The target is a protein from Actinomycetota annotated as formate dehydrogenase, and the sequence used here may be just one domain of it. Its binding site is mostly helical, with a few loop residues, and mixes hydrophobic side chains with polar and charged ones.

Target sequence: MITERLVAMANQIALGVPDRRHVSEQVAVHLRSFWAPSMIDELAAYAPAHEGELQPEVLAALAVLRPQEVSHG

The binder is an antibody Fv, made of the variable domains of a heavy chain (HC) and a light chain (LC).

Starting design: VH: QVQLVQSGAEVKKPGASVKVSCKASGYTDTNLAANWMRQAPGQGLEWMGWIVEFGNPFTYADKFQGRVTFTLDTSISTAYMELSRLRSDDTAVYYCARPLDFTGDTVPLAIWGQGTLVTVSS VL: DVVMTQSPLSLPVTLGQPASISCRSSQSLLDKDGYNYLHWYLQKPGQSPQLLIYEASNRFSGVPDRFSGSGSGTDFTLKISRVEAEDVGVYYCMQNYDIPYTFGQGTKLEIK

This is the structural model for those sequences.
């Protein structure tokens, strides 16, 4: 399982973005530029049940990249 | 002109380490990044992993886990790949490559360095 | 790992004639937004690879329009409508849908 590593990597990106006015947008661009779709899909599937483990800007980026994460409840 | 320039050819003995550099130039770029590939003589291309500047996240292909380390020196716009415990089958041309820019395109290997021949022989 | 299989591995072509190269992946490279994570590169003799086609069908900047890519999912094709002397080299398909990123074996195009 590499999910813990994906969480750490995504949080590192968010914390490292120099332009703090546009962190979530730059995280989304980074993930789309460098991450395989399978890595983004894995993190997006994990995030809804584990939001406390992720930076807010990572959660915002995932919502842009994978907007069809809809909960039917 | 945008380019990636790599360090020169190296000859190493088995058991040694090699560190290849990849300098980005012609960019007014705040985003340093590198994918690393290798190509053994007469063979195809093999992806080794990538590293990027923001927070320095990296991944290595499983085959190289434990023997390869990627680093960046942003002050001189240079990425490094170090491969340890070299064997004769590590003889290859090593390439760095990156996206043209960080626009969200899905083209991770648009710009390539010229390659660095590493020969491992006794 | 995703296995990329090219055919043919050797392609002798007469100048001015068309050429076609096949690439098949061991799993679909089509994402849910309709993008195929399949790219084509040319490695000319003594040079590093250069990008020709990205996302299956888009020509990279500066690539002549005699190069075209098609296909989706697991089956992809690169076509050259009229081969020129400068097209000699080894052609690779590459996937970045899943890590590790993988290349096909290469297709060596030669002028006969």
């Amino acid at each position: 399982m590499i999910t813990e590593r994906l969480v750490a990597m995504a949080n590192q990106i968010a914390l490292g973005v120099p332009d703090r006015r546009h962190v979530s947008e730059q995280v989304a661009v980074h993930l789309r530029s460098f991450w395989a779709p399978s890595m983004i899909d894995e993190l997006a599937a994990y995030a809804p049940a584990h939001e406390g483990e992720l930076q807010p800007e990572v959660l915002a980026a995932l919502a842009v990249l994978r907007p069809q994460e809809v909960s039917h409840g | 002109q945008v380019q990636l320039v790599q360090s020169g050819a190296e000859v190493k003995k088995p058991g040694a380490s090699v560190k290849v550099s990849c300098k980005a130039s012609g960019y007014t770029d705040t985003n340093l990044a590198a994918n690393w590939m290798r190509q053994a003589p007469g063979q195809g291309l093999e992806w080794m992993g990538w590293i990027v500047e923001f927070g320095n996240p990296f991944t290595y292909a499983d085959k190289f886990q434990g023997r390869v380390t990627f680093t960046l020196d942003t002050s001189i716009s240079t990425a490094y790949m170090e491969l340890s415990r070299l064997r004769s089958d590590d003889t290859a041309v090593y390439y760095c490559a990156r996206p043209l820019d960080f626009t969200g395109d899905t083209v991770p290997l648009a710009i390539w360095g010229q390659g660095t021949l590493v020969t491992v022989s006794s | 790992d995703v296995v990329m299989t090219q055919s043919p591995l050797s392609l002798p072509v007469t100048l001015g004639q068309p050429a076609s190269i096949s690439c098949r992946s061991s799993q679909s490279l089509l994402d849910k937004d309709g993008y195929n994570y399949l790219h084509w590169y040319l490695q000319k003799p003594g040079q590093s690879p250069q990008l020709l086609i990205y996302e299956a069908s888009n020509r990279f900047s500066g690539v002549p329009d005699r190069f075209s890519g098609s296909g989706s999912g697991t089956d992809f094709t690169l076509k050259i409508s009229r081969v020129e002397a400068e097209d000699v080299g080894v052609y690779y398909c590459m996937q970045n849908y899943d890590i590790p990123y993988t290349f096909g074996q290469g297709t060596k195009l030669e002028i006969k």

Residues are numbered sequentially along each chain, not by an antibody scheme, and those without an HC or LC label belong to the target. Every structure and outcome here is a computed prediction, with nothing measured in an experiment. Each round compares a variant with the parent, the best design up to that point.

## Round 1: HC 105

HC Asp105, in CDR-H3, only grazes target Arg32 and Ser33. What does HC Asp105→Thr do?

Result: The variant comes out level in the prediction, and the parent stays. Threonine brushes the same two residues, which suggests that the negative charge contributes little at this edge of the site.

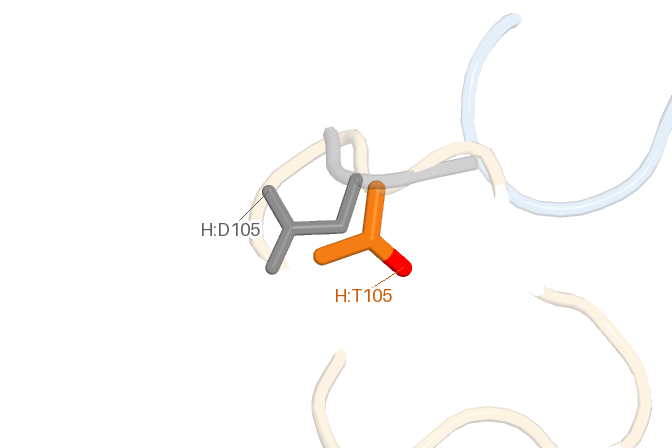
HC Asp105→Thr, with the old side chain gray and the new one orange; target residues, blue in close-ups, are too distant to appear here. Here and below, any dashes link polar atoms that lie close in one sampled model; a bond that most other predictions lack is treated as absent in the text.

## Round 2: HC 33

HC Ala33, in CDR-H1, rests against target Phe34. How does HC Ala33→Asn fare?

Result: It is predicted to strengthen binding and becomes the parent. Asparagine keeps the contact with Phe34, while HC Trp50 gains one with target Met39 and HC Thr59 with Met9. The somewhat larger side chain may help seat the neighboring CDR-H2 against these methionines.

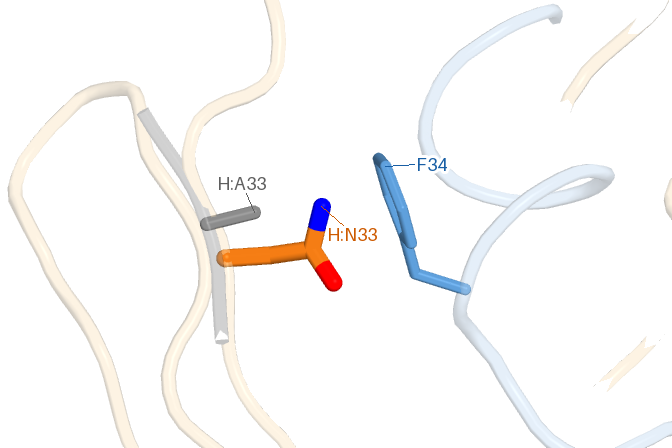
HC Ala33→Asn beside target Phe34.

## Round 3: HC 55

HC Gly55, in CDR-H2, hydrogen-bonds through its backbone to target Gln12. What follows from HC Gly55→Leu?

Result: The variant comes out far behind in the prediction and is dropped. It cannot be placed reliably on the target, so its contacts are unknown. Leucine may be too bulky, or the loop may need a backbone shape that only glycine adopts easily.

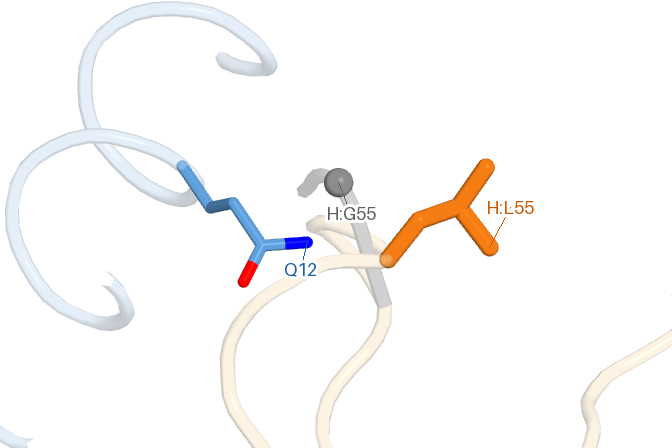
HC Gly55→Leu near target Gln12, with the variant laid onto the parent's pose.

## Round 4: HC 54 and LC 35

HC Phe54, in CDR-H2, lies against target Ile13, Gly16, Val17 and Pro18, while LC Tyr35, in CDR-L1, just reaches Arg32. What happens with HC Phe54→Ile/LC Tyr35→Asp?

Result: The pair comes out far ahead in the prediction and is carried forward. Isoleucine keeps all those contacts except Ile13, and the aspartate has no lasting partner. HC Trp50 trades target Met9 and Met39 for packing against Phe34 and a hydrogen bond to its backbone. HC Thr106 gains a hydrogen bond to Ser33, and HC Thr59 loses Met9. A smaller hydrophobic residue may let the heavy chain settle around Phe34, and an acid may suit the surroundings of Arg32, but neither replacement can be credited alone.

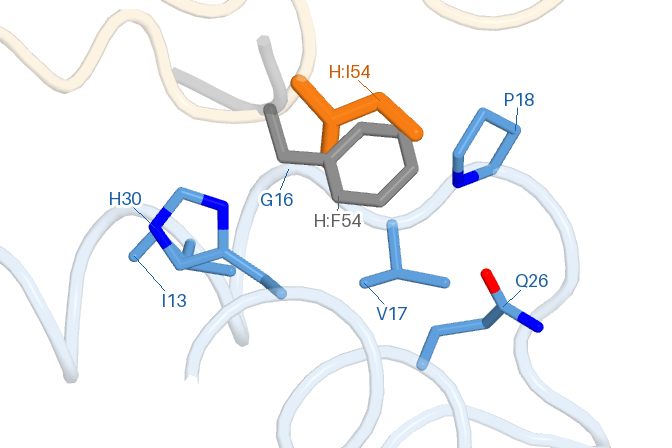
HC Phe54→Ile among target Ile13, Gly16, Val17, Pro18, Gln26 and His30.

## Round 5: HC 59

HC Thr59, in CDR-H2, touches target Met1. How does HC Thr59→Glu compare?

Result: Predicted binding is about the same, so threonine stays. Glutamate forms a salt bridge with target Arg5, and LC Tyr101 gains packing against Ala36 and a hydrogen bond to its backbone. The bridge may only repay the cost of stripping water from the two charges.

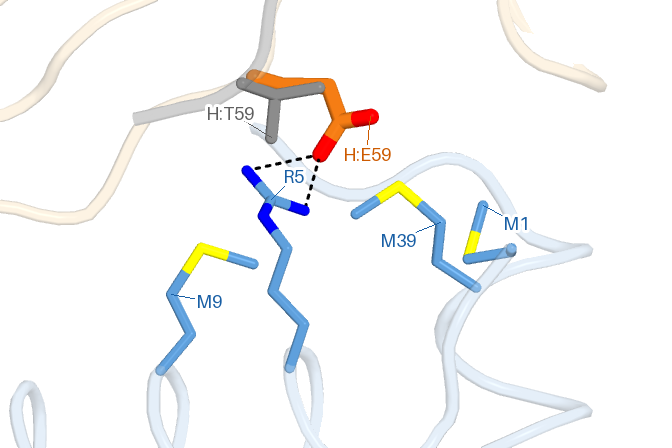
HC Thr59→Glu with target Met1, Arg5, Met9 and Met39.

## Round 6: LC 32

LC Lys32, in CDR-L1, forms salt bridges with target Asp41 and Glu69 and also leans on the latter. What is the effect of LC Lys32→Ser?

Result: The prediction hardly moves, and the parent is kept. Serine loses both bridges and only skims target Arg66. That nearby positive charge may offset what lysine gains from the acids.

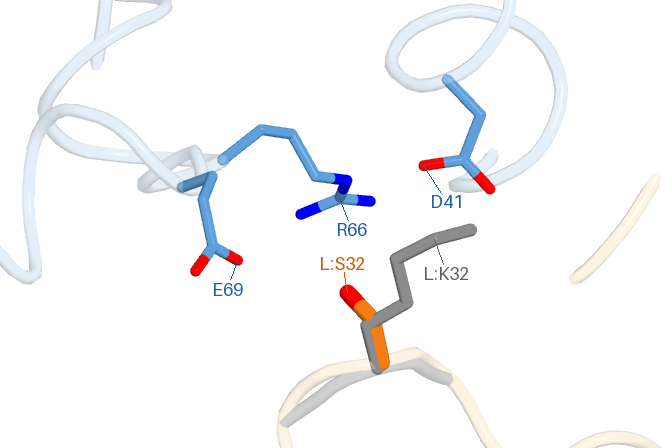
LC Lys32→Ser with target Asp41, Arg66 and Glu69.

## Round 7: HC 57

HC Pro57, in CDR-H2, sits against target Met9, Ile13 and His30. What does HC Pro57→Trp bring?

Result: This replacement is predicted to weaken binding greatly and is set aside. No dependable bound arrangement emerges. The large indole probably does not fit where the compact proline ring does, and the loop also loses a backbone restraint.

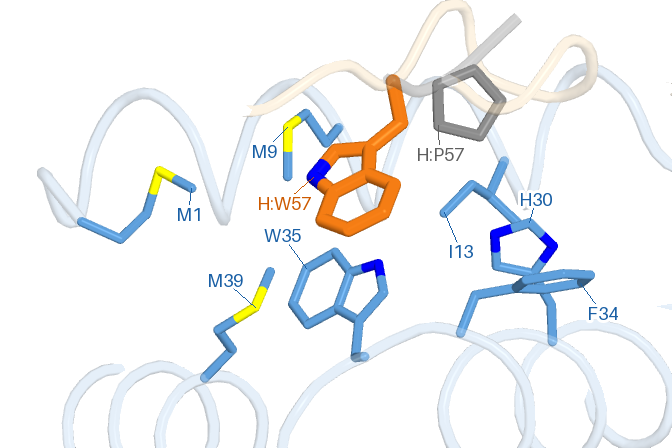
HC Pro57→Trp with target residues including Met9, Ile13, His30 and Trp35.

## Round 8: HC 33 and LC 96

HC Asn33 contacts target Phe34, and LC Asn96, in CDR-L3, lightly touches Ala36 and Pro37. Where does HC Asn33→Asp/LC Asn96→Gly land?

Result: It comes out behind in the prediction, and neither replacement is kept. Both positions retain their contacts. HC Pro99 gains target Ser33 and LC Tyr101 gains Ala36, but HC Ile54 loses Pro18 and HC Thr106 its hydrogen bond to Ser33. A charge beside the Phe34 ring may be costly, or glycine may loosen CDR-L3.

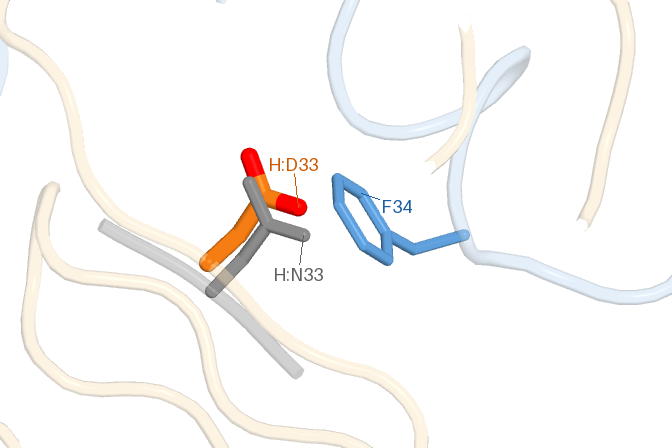
HC Asn33→Asp beside target Phe34.

## Round 9: HC 57

With HC Pro57 resting on target Met9, Ile13 and His30, how does HC Pro57→Val do?

Result: Valine is predicted to weaken binding, so proline stays. It contacts Met9, Gln12 and Ile13, but not His30. HC Gly55 gains a backbone hydrogen bond to Gln12, while HC Ile54 loses Gly16 and HC Thr106 its bond to Ser33. Since valine is close to proline in size, the ring's shape and rigidity seem to matter too.

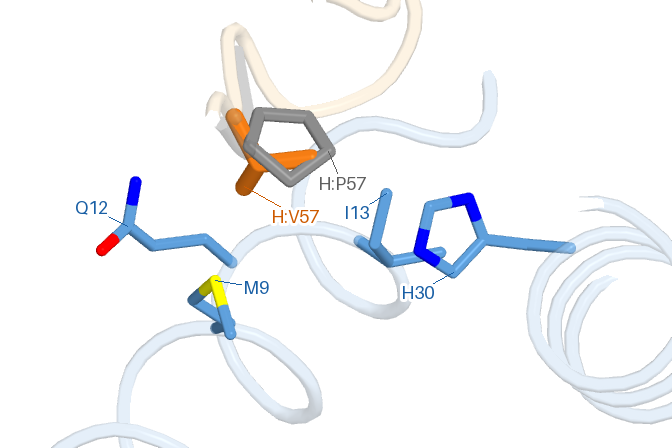
HC Pro57→Val with target Met9, Gln12, Ile13 and His30.

## Round 10: HC 55

In the present parent, HC Gly55 makes glancing contact with target Gln12, Ile13 and Gly16. What comes of HC Gly55→Ala?

Result: The variant falls far behind in the prediction and is discarded. Alanine presses against Gln12, and HC Ile54 loses target Pro18. That a methyl group is costly, as leucine is, suggests a turn that depends on glycine's backbone freedom or has no room to spare.

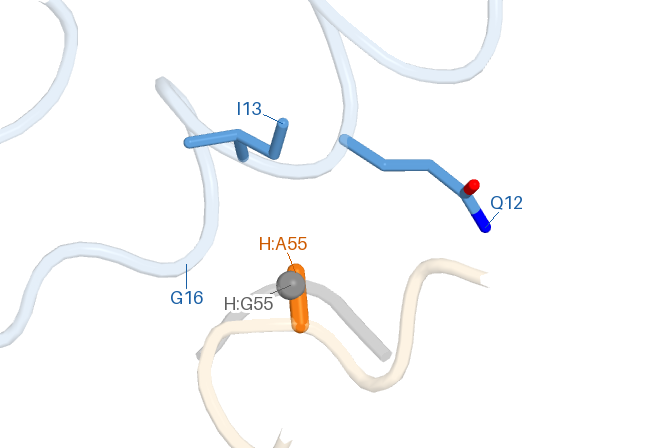
HC Gly55→Ala with target Gln12, Ile13 and Gly16.

## Round 11: HC 50 and LC 101

HC Trp50, in CDR-H2, lies against target His30, Phe34 and Trp35. Both it and LC Tyr101, in CDR-L3, hydrogen-bond to the Phe34 backbone. What does HC Trp50→Gln/LC Tyr101→Val do?

Result: The pair is predicted to weaken binding sharply, and the parent stands. Glutamine keeps the bond and packing at Phe34 but loses His30 and Trp35, and valine makes no consistent contact. HC Ile54 also comes away from target Gly16, Val17 and Pro18. Lost aromatic surface is a likely cause, though each replacement's share is unknown.

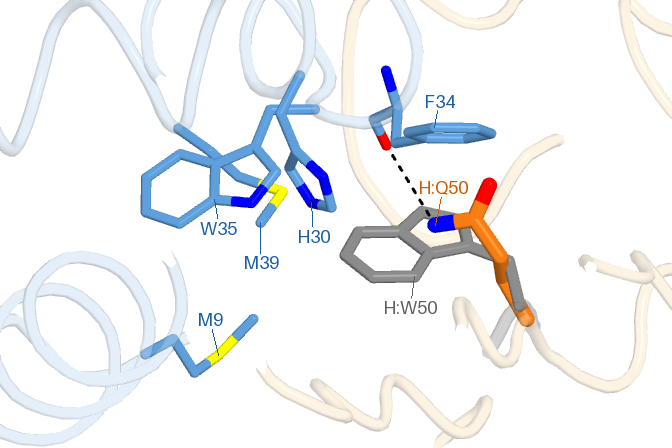
HC Trp50→Gln with target Met9, His30, Phe34, Trp35 and Met39.

## Round 12: HC 101 and LC 96

HC Asp101, in CDR-H3, has no regular contact with the target, and LC Asn96 grazes Ala36 and Pro37. How does HC Asp101→Leu/LC Asn96→Tyr fare?

Result: It comes out far behind in the prediction and is not kept. Contacts at both positions are unchanged and do not explain this. Elsewhere, HC Trp50 trades target Phe34 for Met39, HC Ile54 trades Pro18 for Ile13, and LC Lys32 nears the like-charged Arg66. Either replacement could be reshaping the loops from within.

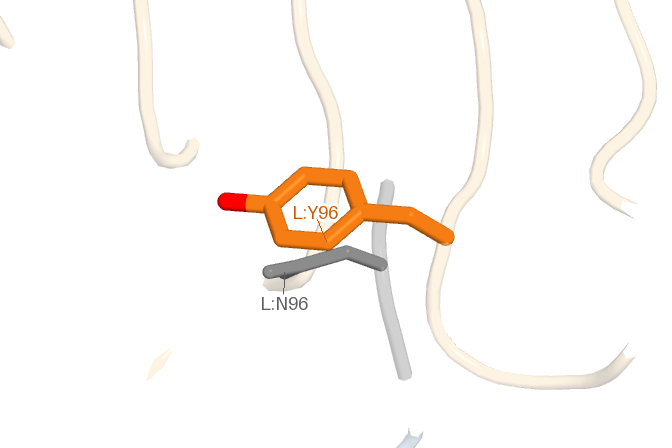
LC Asn96→Tyr, with no target residue near enough to draw.

## Round 13: HC 33

HC Asn33 sits against target Phe34. What happens with HC Asn33→Tyr?

Result: Tyrosine is predicted to weaken binding by a wide margin, so asparagine remains. The new ring still meets Phe34, but HC Ile54 loses target Pro18. This position seems to have room for a little more than alanine, but not for an aromatic ring.

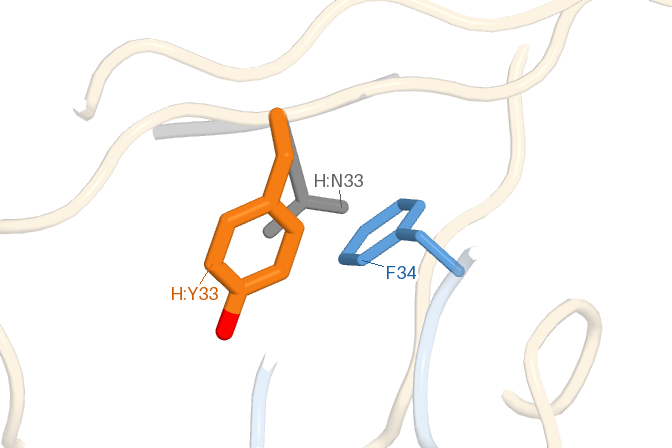
HC Asn33→Tyr beside target Phe34.

## Round 14: HC 52 and LC 37

HC Val52, in CDR-H2, touches target His30 and Phe34, and LC Tyr37, in CDR-L1, rests on Pro37. What is the effect of HC Val52→Asn/LC Tyr37→Leu?

Result: The variant comes out far behind in the prediction, with no trustworthy placement on the target, and is dropped. A polar amide may suit the aromatic patch less than valine does, or leucine may lose the favorable packing of tyrosine against proline. The two effects cannot be separated.

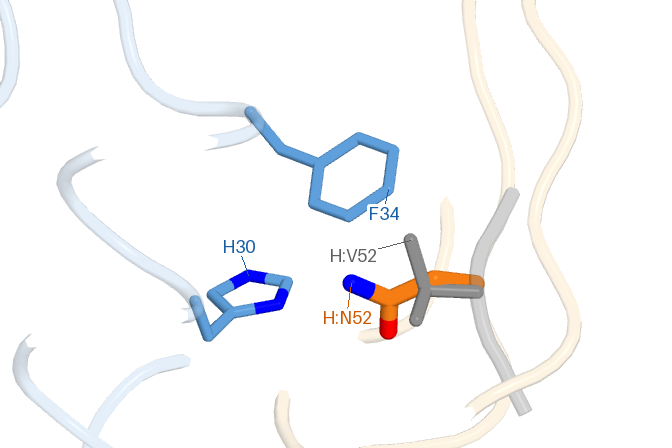
HC Val52→Asn near target His30 and Phe34, with the variant laid onto the parent's pose.

## Round 15: HC 106 and LC 101

HC Thr106, in CDR-H3, touches and hydrogen-bonds to target Ser33, while LC Tyr101 bonds to the Phe34 backbone. How does HC Thr106→Trp/LC Tyr101→Leu compare?

Result: Together they are predicted to weaken binding greatly, and the parent stays. The modelled complex is too uncertain to show contacts. Both replacements remove a hydroxyl and tryptophan adds bulk, so lost hydrogen bonds or crowding could be responsible.

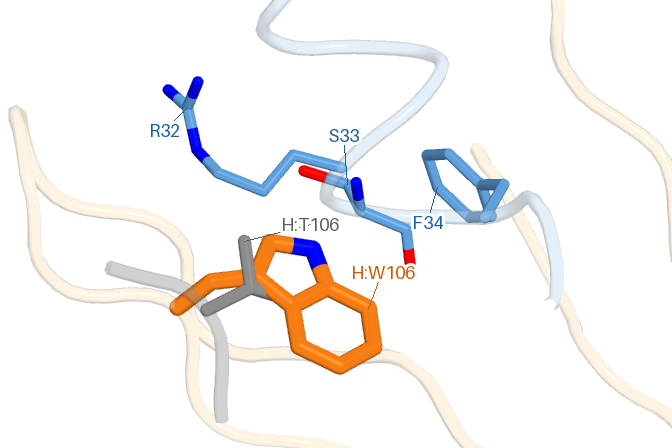
HC Thr106→Trp near target Arg32, Ser33 and Phe34, with the variant laid onto the parent's pose.

## Round 16: HC 108

HC Pro108, in CDR-H3, makes no sustained contact with the target. What does HC Pro108→Ala do?

Result: It comes out ahead in the prediction and becomes the parent. Alanine has no steady partner either. HC Trp50 gains target Met39, and the HC Gly104 backbone bonds to Ser33 as HC Thr106 lets go of it. HC Ile54 loses Pro18, and LC Lys32 approaches the like-charged Arg66. These mixed changes give no clear explanation, though removing proline may let CDR-H3 relax.

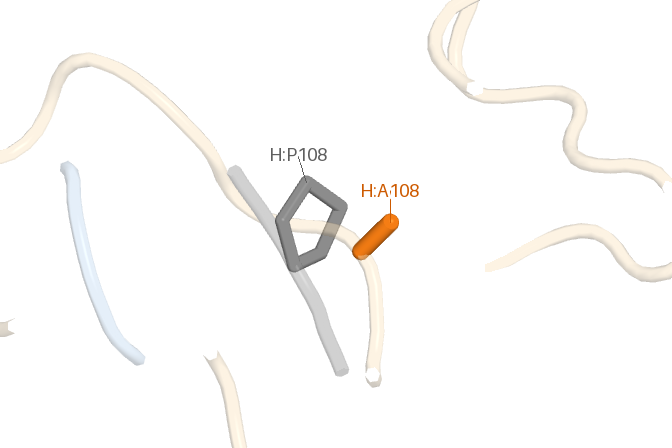
HC Pro108→Ala, with no target residue near enough to draw.

## What does this target want from a binder?

The best design carries HC Ala33→Asn/HC Phe54→Ile/HC Pro108→Ala/LC Tyr35→Asp. It comes out far ahead of the start in the prediction, with a confidently modelled interface.

Final design: VH: QVQLVQSGAEVKKPGASVKVSCKASGYTDTNLNANWMRQAPGQGLEWMGWIVEIGNPFTYADKFQGRVTFTLDTSISTAYMELSRLRSDDTAVYYCARPLDFTGDTVALAIWGQGTLVTVSS VL: DVVMTQSPLSLPVTLGQPASISCRSSQSLLDKDGDNYLHWYLQKPGQSPQLLIYEASNRFSGVPDRFSGSGSGTDFTLKISRVEAEDVGVYYCMQNYDIPYTFGQGTKLEIK

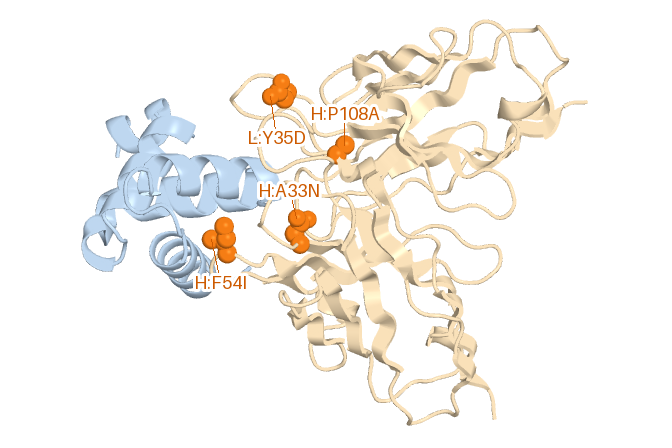
The final complex, with the target pale blue, the binder pale orange and the side chains that differ from the start as orange spheres.

The predictions favor a close fit around target Phe34, supplied by HC Asn33, Trp50, Val52, Pro99 and Phe102. At HC 33, a modest, neutral amide does best among the residues tried. Along the target stretch from Met9 to Val17, they favor a compact CDR-H2, with glycine at HC 55, proline at HC 57 and isoleucine at HC 54. That isoleucine is supported only jointly with LC Asp35, which forms a salt bridge with target Arg32 in the final model.

The light chain covers the adjoining surface: LC Tyr37 and LC Tyr97 lie on target Pro37, LC Asp98 hydrogen-bonds to Ser38, and LC Tyr101 meets Ala36. Keeping aromatics at HC 50, LC 37 and LC 101, and valine at HC 52, appears favored, although the evidence comes from paired replacements. Away from the contact surface, alanine is preferred to proline at HC 108.

Changing the charge at HC 59, HC 105 or LC 32 makes little predicted difference. What the predictions warn against is bulk at HC 33 or HC 57, a side chain at HC 55, and stripping hydrophobic packing from around target Phe34.